The target was a DUF4279 domain-containing protein from the Rhizobium/Agrobacterium group. Its binding site lay mostly on beta strands, where a nonpolar patch was bordered by acidic and basic side chains. The binder was a nanobody of 113 residues.

Target sequence: MSAVSRFEITLRISGDHLDPREITTLLGVEPHLAYRKGGVWKTPKGTSVVGRTGLWNVGAKEVDSGNFEEAIARFLSGIPAAPDVFLALASRFKVELFCGLFLDEYNSGLEISPAVMTLMVERGISLDLDIYSSCDSGEDCED

Starting nanobody: DVQLQASGGGSVQAGGSLRLSCVASQNVLFFKSMGWYRQVPGSQRERVALIFGESEYYAGSVEGRFTISRDNAKNSIYLQMNNLKPEDSAVYYCRAKDDVPYWGQGTQVTVSS

In silico complex, binder last:
Amino acid sequence: MSAVSRFEITLRISGDHLDPREITTLLGVEPHLAYRKGGVWKTPKGTSVVGRTGLWNVGAKEVDSGNFEEAIARFLSGIPAAPDVFLALASRFKVELFCGLFLDEYNSGLEISPAVMTLMVERGISLDLDIYSSCDSGEDCED
Amino acid sequence: DVQLQASGGGSVQAGGSLRLSCVASQNVLFFKSMGWYRQVPGSQRERVALIFGESEYYAGSVEGRFTISRDNAKNSIYLQMNNLKPEDSAVYYCRAKDDVPYWGQGTQVTVSS
């Protein structure tokens, strides 16, 4: 299989009652983006917009080509919290790895091993993949 | 329910600039990804620019000329289009995705030579 050219991995935790300080304390890492549900602001047309839920994100922005599942394992190992802490969060919030995959080839594949699936399952983490092929950038697949 | 409203299209001569705006009814920082697509009649929509996480990605045909950005205070994303060419003429759509994609209504960009 061809390797995925480039990928990004973000741990995303979301929910209506999310307290970003609690998440930071429990997971032992600082988020790059976090906020509570709420906040009313007006669009330029005067329409009020309210944030629908709370959010806490931490990401490995540049996980270059190579082995995607090794990158997942390495990313999770950088978060000091035990799996039980993640499971408790997952019972209260949506906990997911949000991943962008950017392919160099029209057709590529990757394997997710049982070992990596275990790391995800024991933490209650869902895997969410956005996959972008070379055809997405206006290039016809005929090329 | 999430709604996106795109605006800022218009007519401009080649070499000119336009700035497209897209206002969301949901906090733009919540979306997993946001982007701009364009469509010429009779063709498929093509991705022009994308914000994914903290990174920006561009179609090769617009790289160096277009810049996507996000303004949290106005709950908007933008597409700054510089050095416009006739082949950039299209209907431009903003897209945002949480678990499912949402599309704005298009805004027409017309670049005359």

All structures and binding changes were computed by a model, and none was measured. Numbering runs sequentially along each chain and follows no antibody convention.

In the starting model, binder L50, F52 and Y57, all in CDR2, covered a patch that included target F98, F102 and Y132. In CDR1, binder K32 paired with target E96 and D128, while in CDR3, K97 paired with target D130 and D99 with target K94. Each round mutated the current lead, initially this design, and was judged against it.

## Round 1: Y to R at position 57

Binder Y57 rested against target R6 and F102 and hydrogen-bonded to target E8. Its mutation to R was evaluated for its effect on binding, and the prediction was neutral.

The arginine kept the contact with target F102 and formed a salt bridge with E8, but it also lay near the positive charge of R6. Attraction and repulsion may have roughly cancelled. The mutation was not kept.

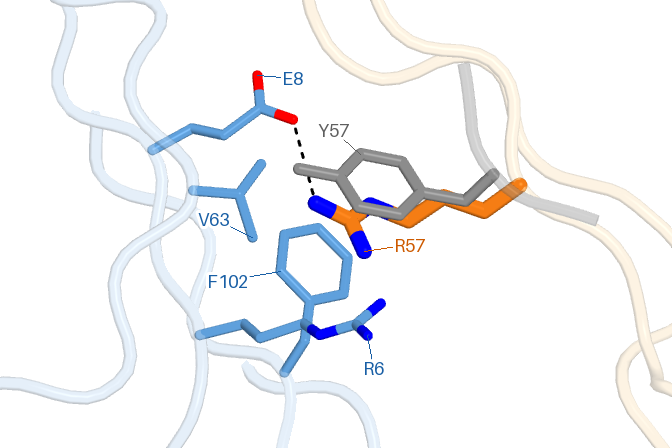
Y to R at position 57, with the old side chain in gray, the new one in orange, and target R6, E8, V63 and F102 in blue. The close-ups each come from a single predicted structure, whose polar contacts are dashed; some don't hold up in repeat predictions, and the text doesn't count them.

## Round 2: K to R at position 32

This round examined K to R at position 32, where the lysine lay against target R12 and F98, near K94, and bridged to E96 and D128. Predicted binding was diminished.

The mutant could not be placed on the target with confidence, so no contacts explained the loss. Possibly the broader guanidinium group fitted poorly among such closely spaced charges. K32 stayed.

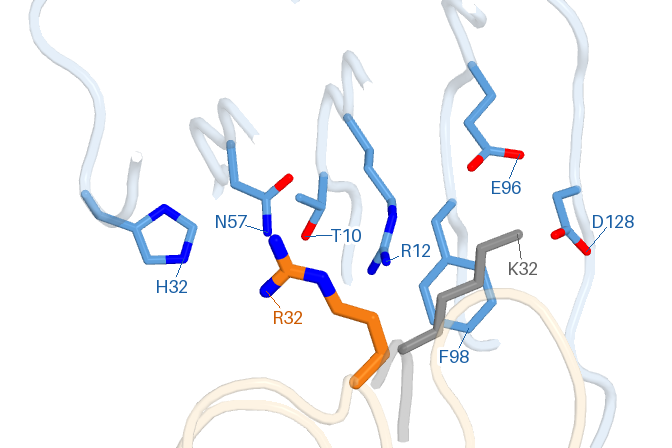
K to R at position 32, among target T10, R12, H32, N57, E96, F98 and D128.

## Round 3: K to R at position 97

Binder K97 lay against target D130 and formed a salt bridge with it. The model's verdict on K to R here was a probable improvement.

R97 still touched target D130 and now formed its salt bridge with D128. Arginine reaches farther than lysine and spreads its charge more widely, which probably suited these neighboring carboxylates. This design became the current lead.

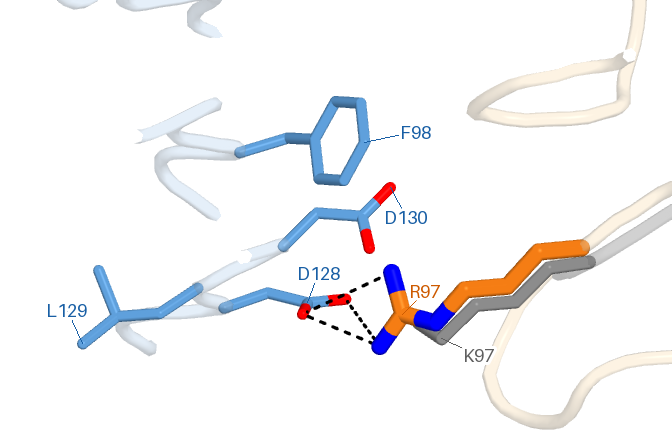
K to R at position 97, beside target F98, D128, L129 and D130.

## Round 4: Y to S at position 58

Binder Y58, in CDR2, only grazed target D136. With Y to S at this position, the nanobody was expected to bind about as tightly.

The serine made no consistent contact. Elsewhere, binder V23 left target T43 and the backbone of binder F30 lost its hydrogen bond to target Y35, at no evident cost. The ring at 58 apparently contributed little, and the current lead was unchanged.

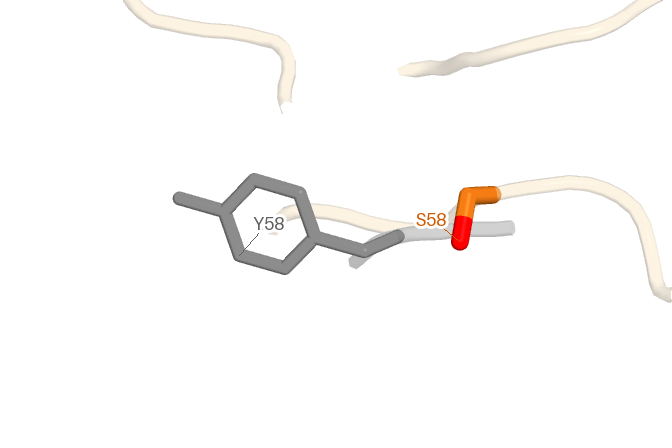
Y to S at position 58, with no target residue near enough to be drawn.

## Round 5: F to L at position 30 and Y to S at position 57

Binder F30, in CDR1, lay against target R12 and T53, with backbone hydrogen bonds to R12 and Y35. Binder Y57 touched target R6, E8 and F102 and hydrogen-bonded to E8. Taken together, the two mutations appeared in the model to disfavor binding strongly.

The nanobody shifted on the target, leaving L30 touching only target Y35 and S57 only target F102. Removing both rings probably cost buried surface as well as hydrogen bonds, although the blame could not be divided. Neither mutation was kept.

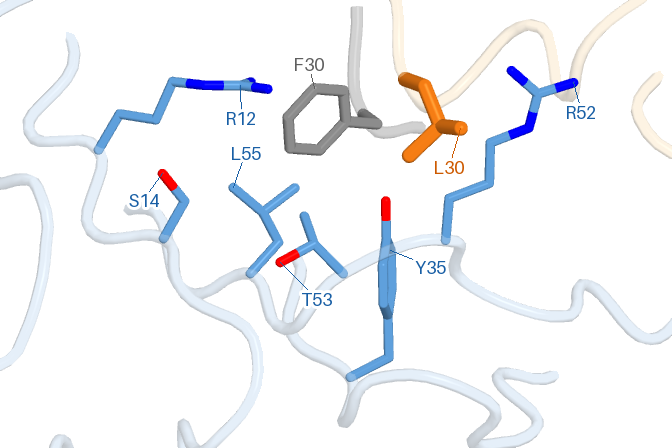
F to L at position 30, with target R12, S14, Y35, R52, T53 and L55.

## Round 6: R to F at position 97

Binder R97 paired with target D128 and lay against D130. Given R to F at this position, the model expected greatly diminished binding.

No reliable binding arrangement emerged. A likely reason was that a nonpolar ring left the target's aspartates without this positive partner, which agreed with both lysine and arginine having been accommodated. R97 was retained.

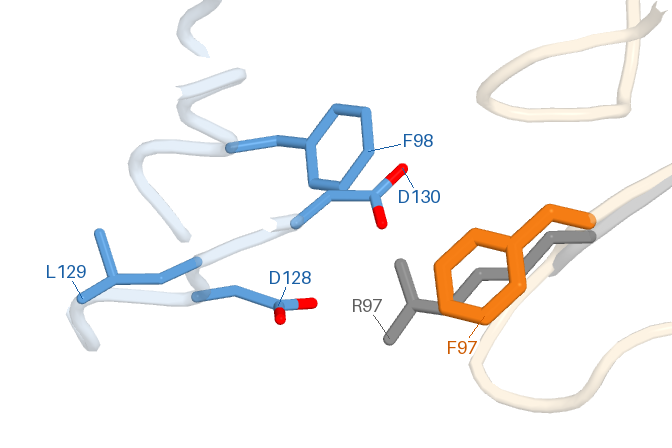
R to F at position 97, beside target F98, D128, L129 and D130.

## Round 7: E to Q at position 54

Binder E54, in CDR2, made only glancing contact with target H32. When E to Q was evaluated, the computed effect on binding was neutral.

The uncharged amide settled against target H32 and hydrogen-bonded to it. That gain may have been too small to matter, or offset as binder V23 parted from target T43 and binder F30 lost its backbone bond to target Y35. The current lead stood.

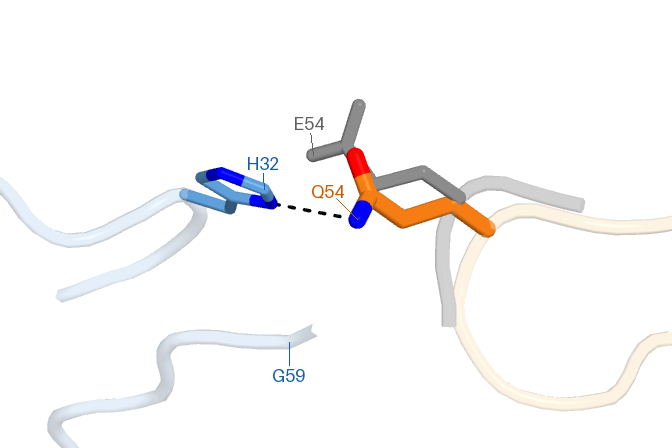
E to Q at position 54, near target H32 and G59.

## Round 8: F to R at position 52 and D to W at position 99

Binder F52 covered target E8, F98, C99, G100, D130 and Y132. Binder D99 paired with target K94, close to the like charges of E96 and D128. The two mutations were examined together, and predicted binding fell sharply.

R52 of the binder formed salt bridges with target E8 and D130 and still met the aromatic patch, while W99 merely leaned on target K94. The whole nanobody moved. Burying a charge among aromatic rings may have cost more than the new bridges repaid, but the lost ion pair at 99 could also have been responsible. Both mutations were dropped.

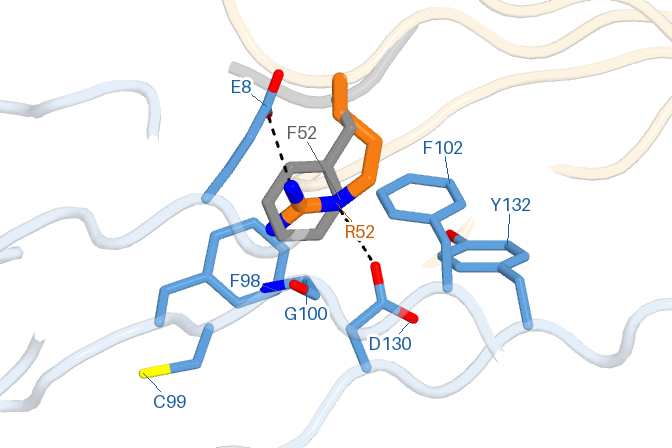
F to R at position 52, over target E8, F98, C99, G100, F102, D130 and Y132.

## Round 9: Q to V at position 26

Binder Q26, in CDR1, rested against target R52. The prediction for Q to V was a probable wash.

Valine touched the same residue, and no other contact changed. In this setting either side chain seemed an adequate neighbor for the arginine, and the current lead kept Q26.

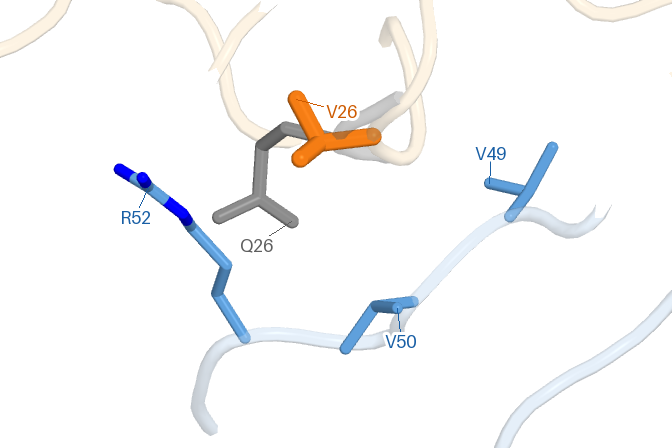
Q to V at position 26, with target V49, V50 and R52.

## Round 10: E to Q at position 54 and Y to R at position 57

Binder E54 scarcely reached target H32, while Y57 lay against target R6, E8 and F102 and hydrogen-bonded to E8. With both mutations, the nanobody was expected to bind more tightly.

Q54 made a backbone hydrogen bond to target E8. R57 bridged to target E8 and D64 while staying against F102 and near R6. Each mutation had been neutral alone, though Y to R had been tested before R97 was present. Removing a negative charge from CDR2 plausibly helped the loop bring its new arginine toward these acids. The pair was carried forward.

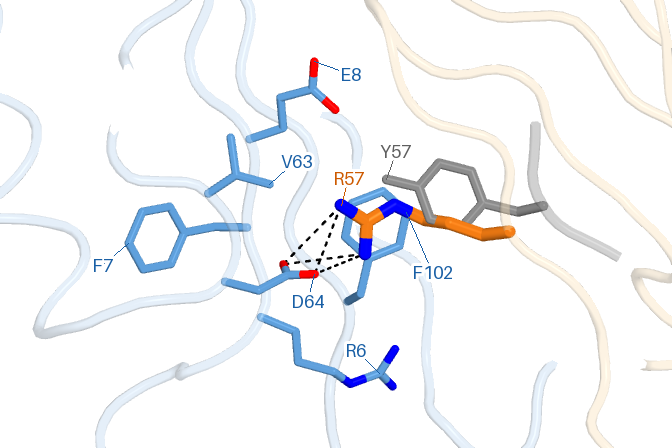
Y to R at position 57, with target R6, F7, E8, V63, D64 and F102.

## Round 11: Q to V at position 26

In the current lead, binder Q26 only brushed target V50, G51 and R52. Taken on its own, Q to V appeared in the model to favor binding.

V26 settled against target R52. Binder N27 gained a hydrogen bond between its backbone and that of target V50, binder V23 met target T47, and binder F30 recovered its backbone bond to target Y35, although binder S33 lost a bond to target D130. Beta-branched valine favors an extended backbone and may have helped CDR1 align with the target strand. Its neutrality in round 9 suggested that the benefit depended on the CDR2 mutations. V26 was kept.

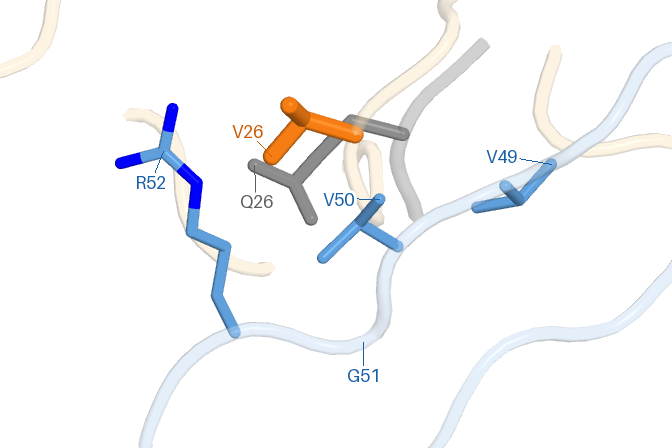
Q to V at position 26, with target V49, V50, G51 and R52.

## Round 12: V to Q at position 26 and Q to E at position 54

Binder V26 lay against target R52, and Q54 touched target H32 and made a backbone bond to E8. Given both reversions, the model expected much weaker binding.

Q26 still met target R52, but E54 lost the bond to target E8 and hardly reached H32. Binder S25 and N27 also lost their backbone pairing with target V50. R57 was still present, so it seemed to need support from one or both of the replaced residues. The current lead retained V26 and Q54.

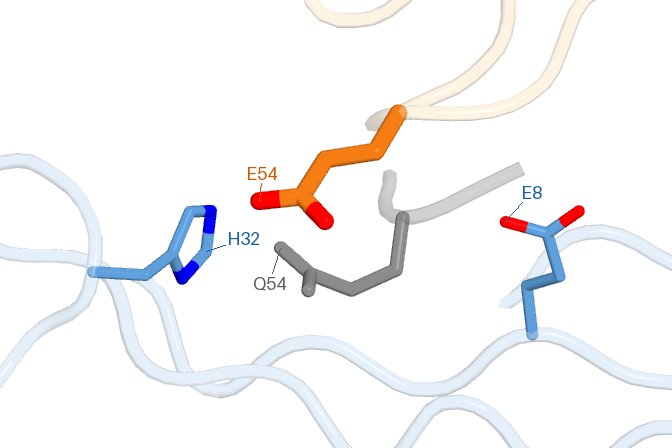
Q to E at position 54, near target E8 and H32.

## Round 13: F to Y at position 30

Binder F30 rested on target R52 and T53, with backbone hydrogen bonds to R12 and Y35. F to Y was evaluated, and the prediction was favorable.

Tyrosine preserved these contacts, and its hydroxyl had no evident partner. The gains came at binder N27, which hydrogen-bonded to target Y35 and the backbone of target R52. The benefit was therefore probably indirect, through a small adjustment of CDR1. Y30 entered the current lead.

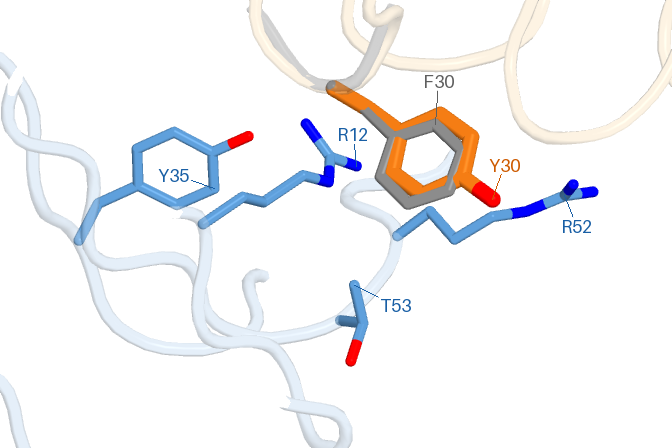
F to Y at position 30, with target R12, Y35, R52 and T53.

## Round 14: N to W at position 27 and R to S at position 95

Binder N27 touched target G51 and hydrogen-bonded to Y35 and the backbones of V50 and R52. Binder R95, in CDR3, only skimmed target Y132. When the two mutations were examined together, predicted binding was greatly diminished.

W27 lay against target Y35, W41 and V49 and kept the backbone pairing with V50, but lost the asparagine's other hydrogen bonds. S95 made no lasting contact, and binder R57 lost its salt bridge to target E8. Added bulk may have been a poor substitute for directed polar bonds, though removing R95 could also have disturbed the binder. Neither mutation was kept.

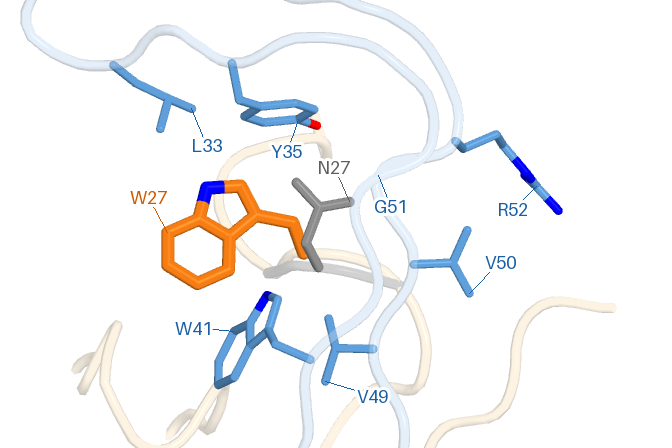
N to W at position 27, with target L33, Y35, W41, V49, V50, G51 and R52.

## Round 15: S to Y at position 55

Binder S55, in CDR2, hydrogen-bonded to target E8. The model's verdict on S to Y was a probable impairment, and a large one.

The ring touched target E8 and V63, but the serine's hydrogen bond disappeared, as did the backbone bond from binder Q54 to E8. Tyrosine was probably too large to preserve this close polar arrangement. S55 remained.

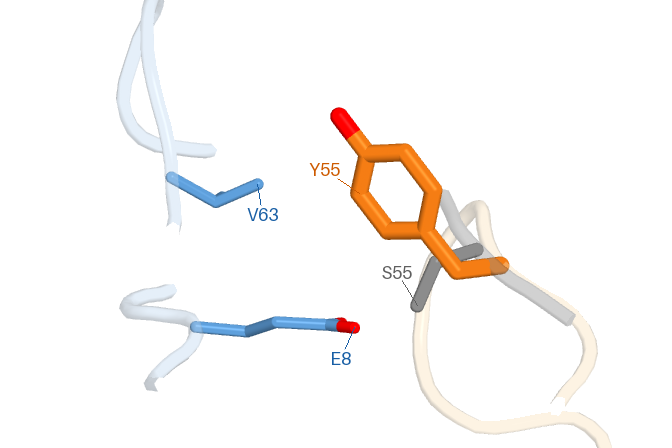
S to Y at position 55, beside target E8 and V63.

## The final design

The best design came from round 13 and was predicted to bind far better than the start, with a confidently modelled interface. It carried Q to V at position 26, F to Y at 30, E to Q at 54, Y to R at 57 and K to R at 97.

Final nanobody: DVQLQASGGGSVQAGGSLRLSCVASVNVLYFKSMGWYRQVPGSQRERVALIFGQSERYAGSVEGRFTISRDNAKNSIYLQMNNLKPEDSAVYYCRARDDVPYWGQGTQVTVSS

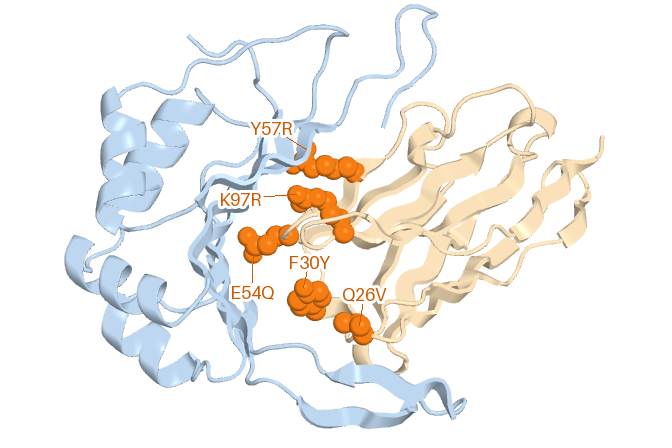
The final complex, with the target in pale blue, the binder in pale orange and the side chains that differ from the start as orange spheres.

## What the target wanted

The predictions favored a nonpolar center with matched charges around it. Binder L50 and F52 covered the target's aromatic patch, although neither was tested alone. Along target E96, D128 and D130, the preferred cation depended on position: lysine at binder 32 and arginine at 97. Around target E8 and D64, the model favored binder Q54 and R57 together, with a small hydrogen-bonding serine at 55. With that CDR2 in place, it favored a beta-branched valine at 26, a compact amide at 27 and tyrosine at 30, which held CDR1 against target Y35 and V50 to T53.

The predictions argued against a nonpolar ring at binder 97, a bulky one at 55 and arginine at 32. Less certainly, since these mutations came in pairs, they argued against shrinking 30 and 57, placing a charge at 52, replacing N27 or D99 with tryptophan, and shortening R95. New contacts were generally a poor exchange when they displaced well-placed hydrogen bonds and ion pairs.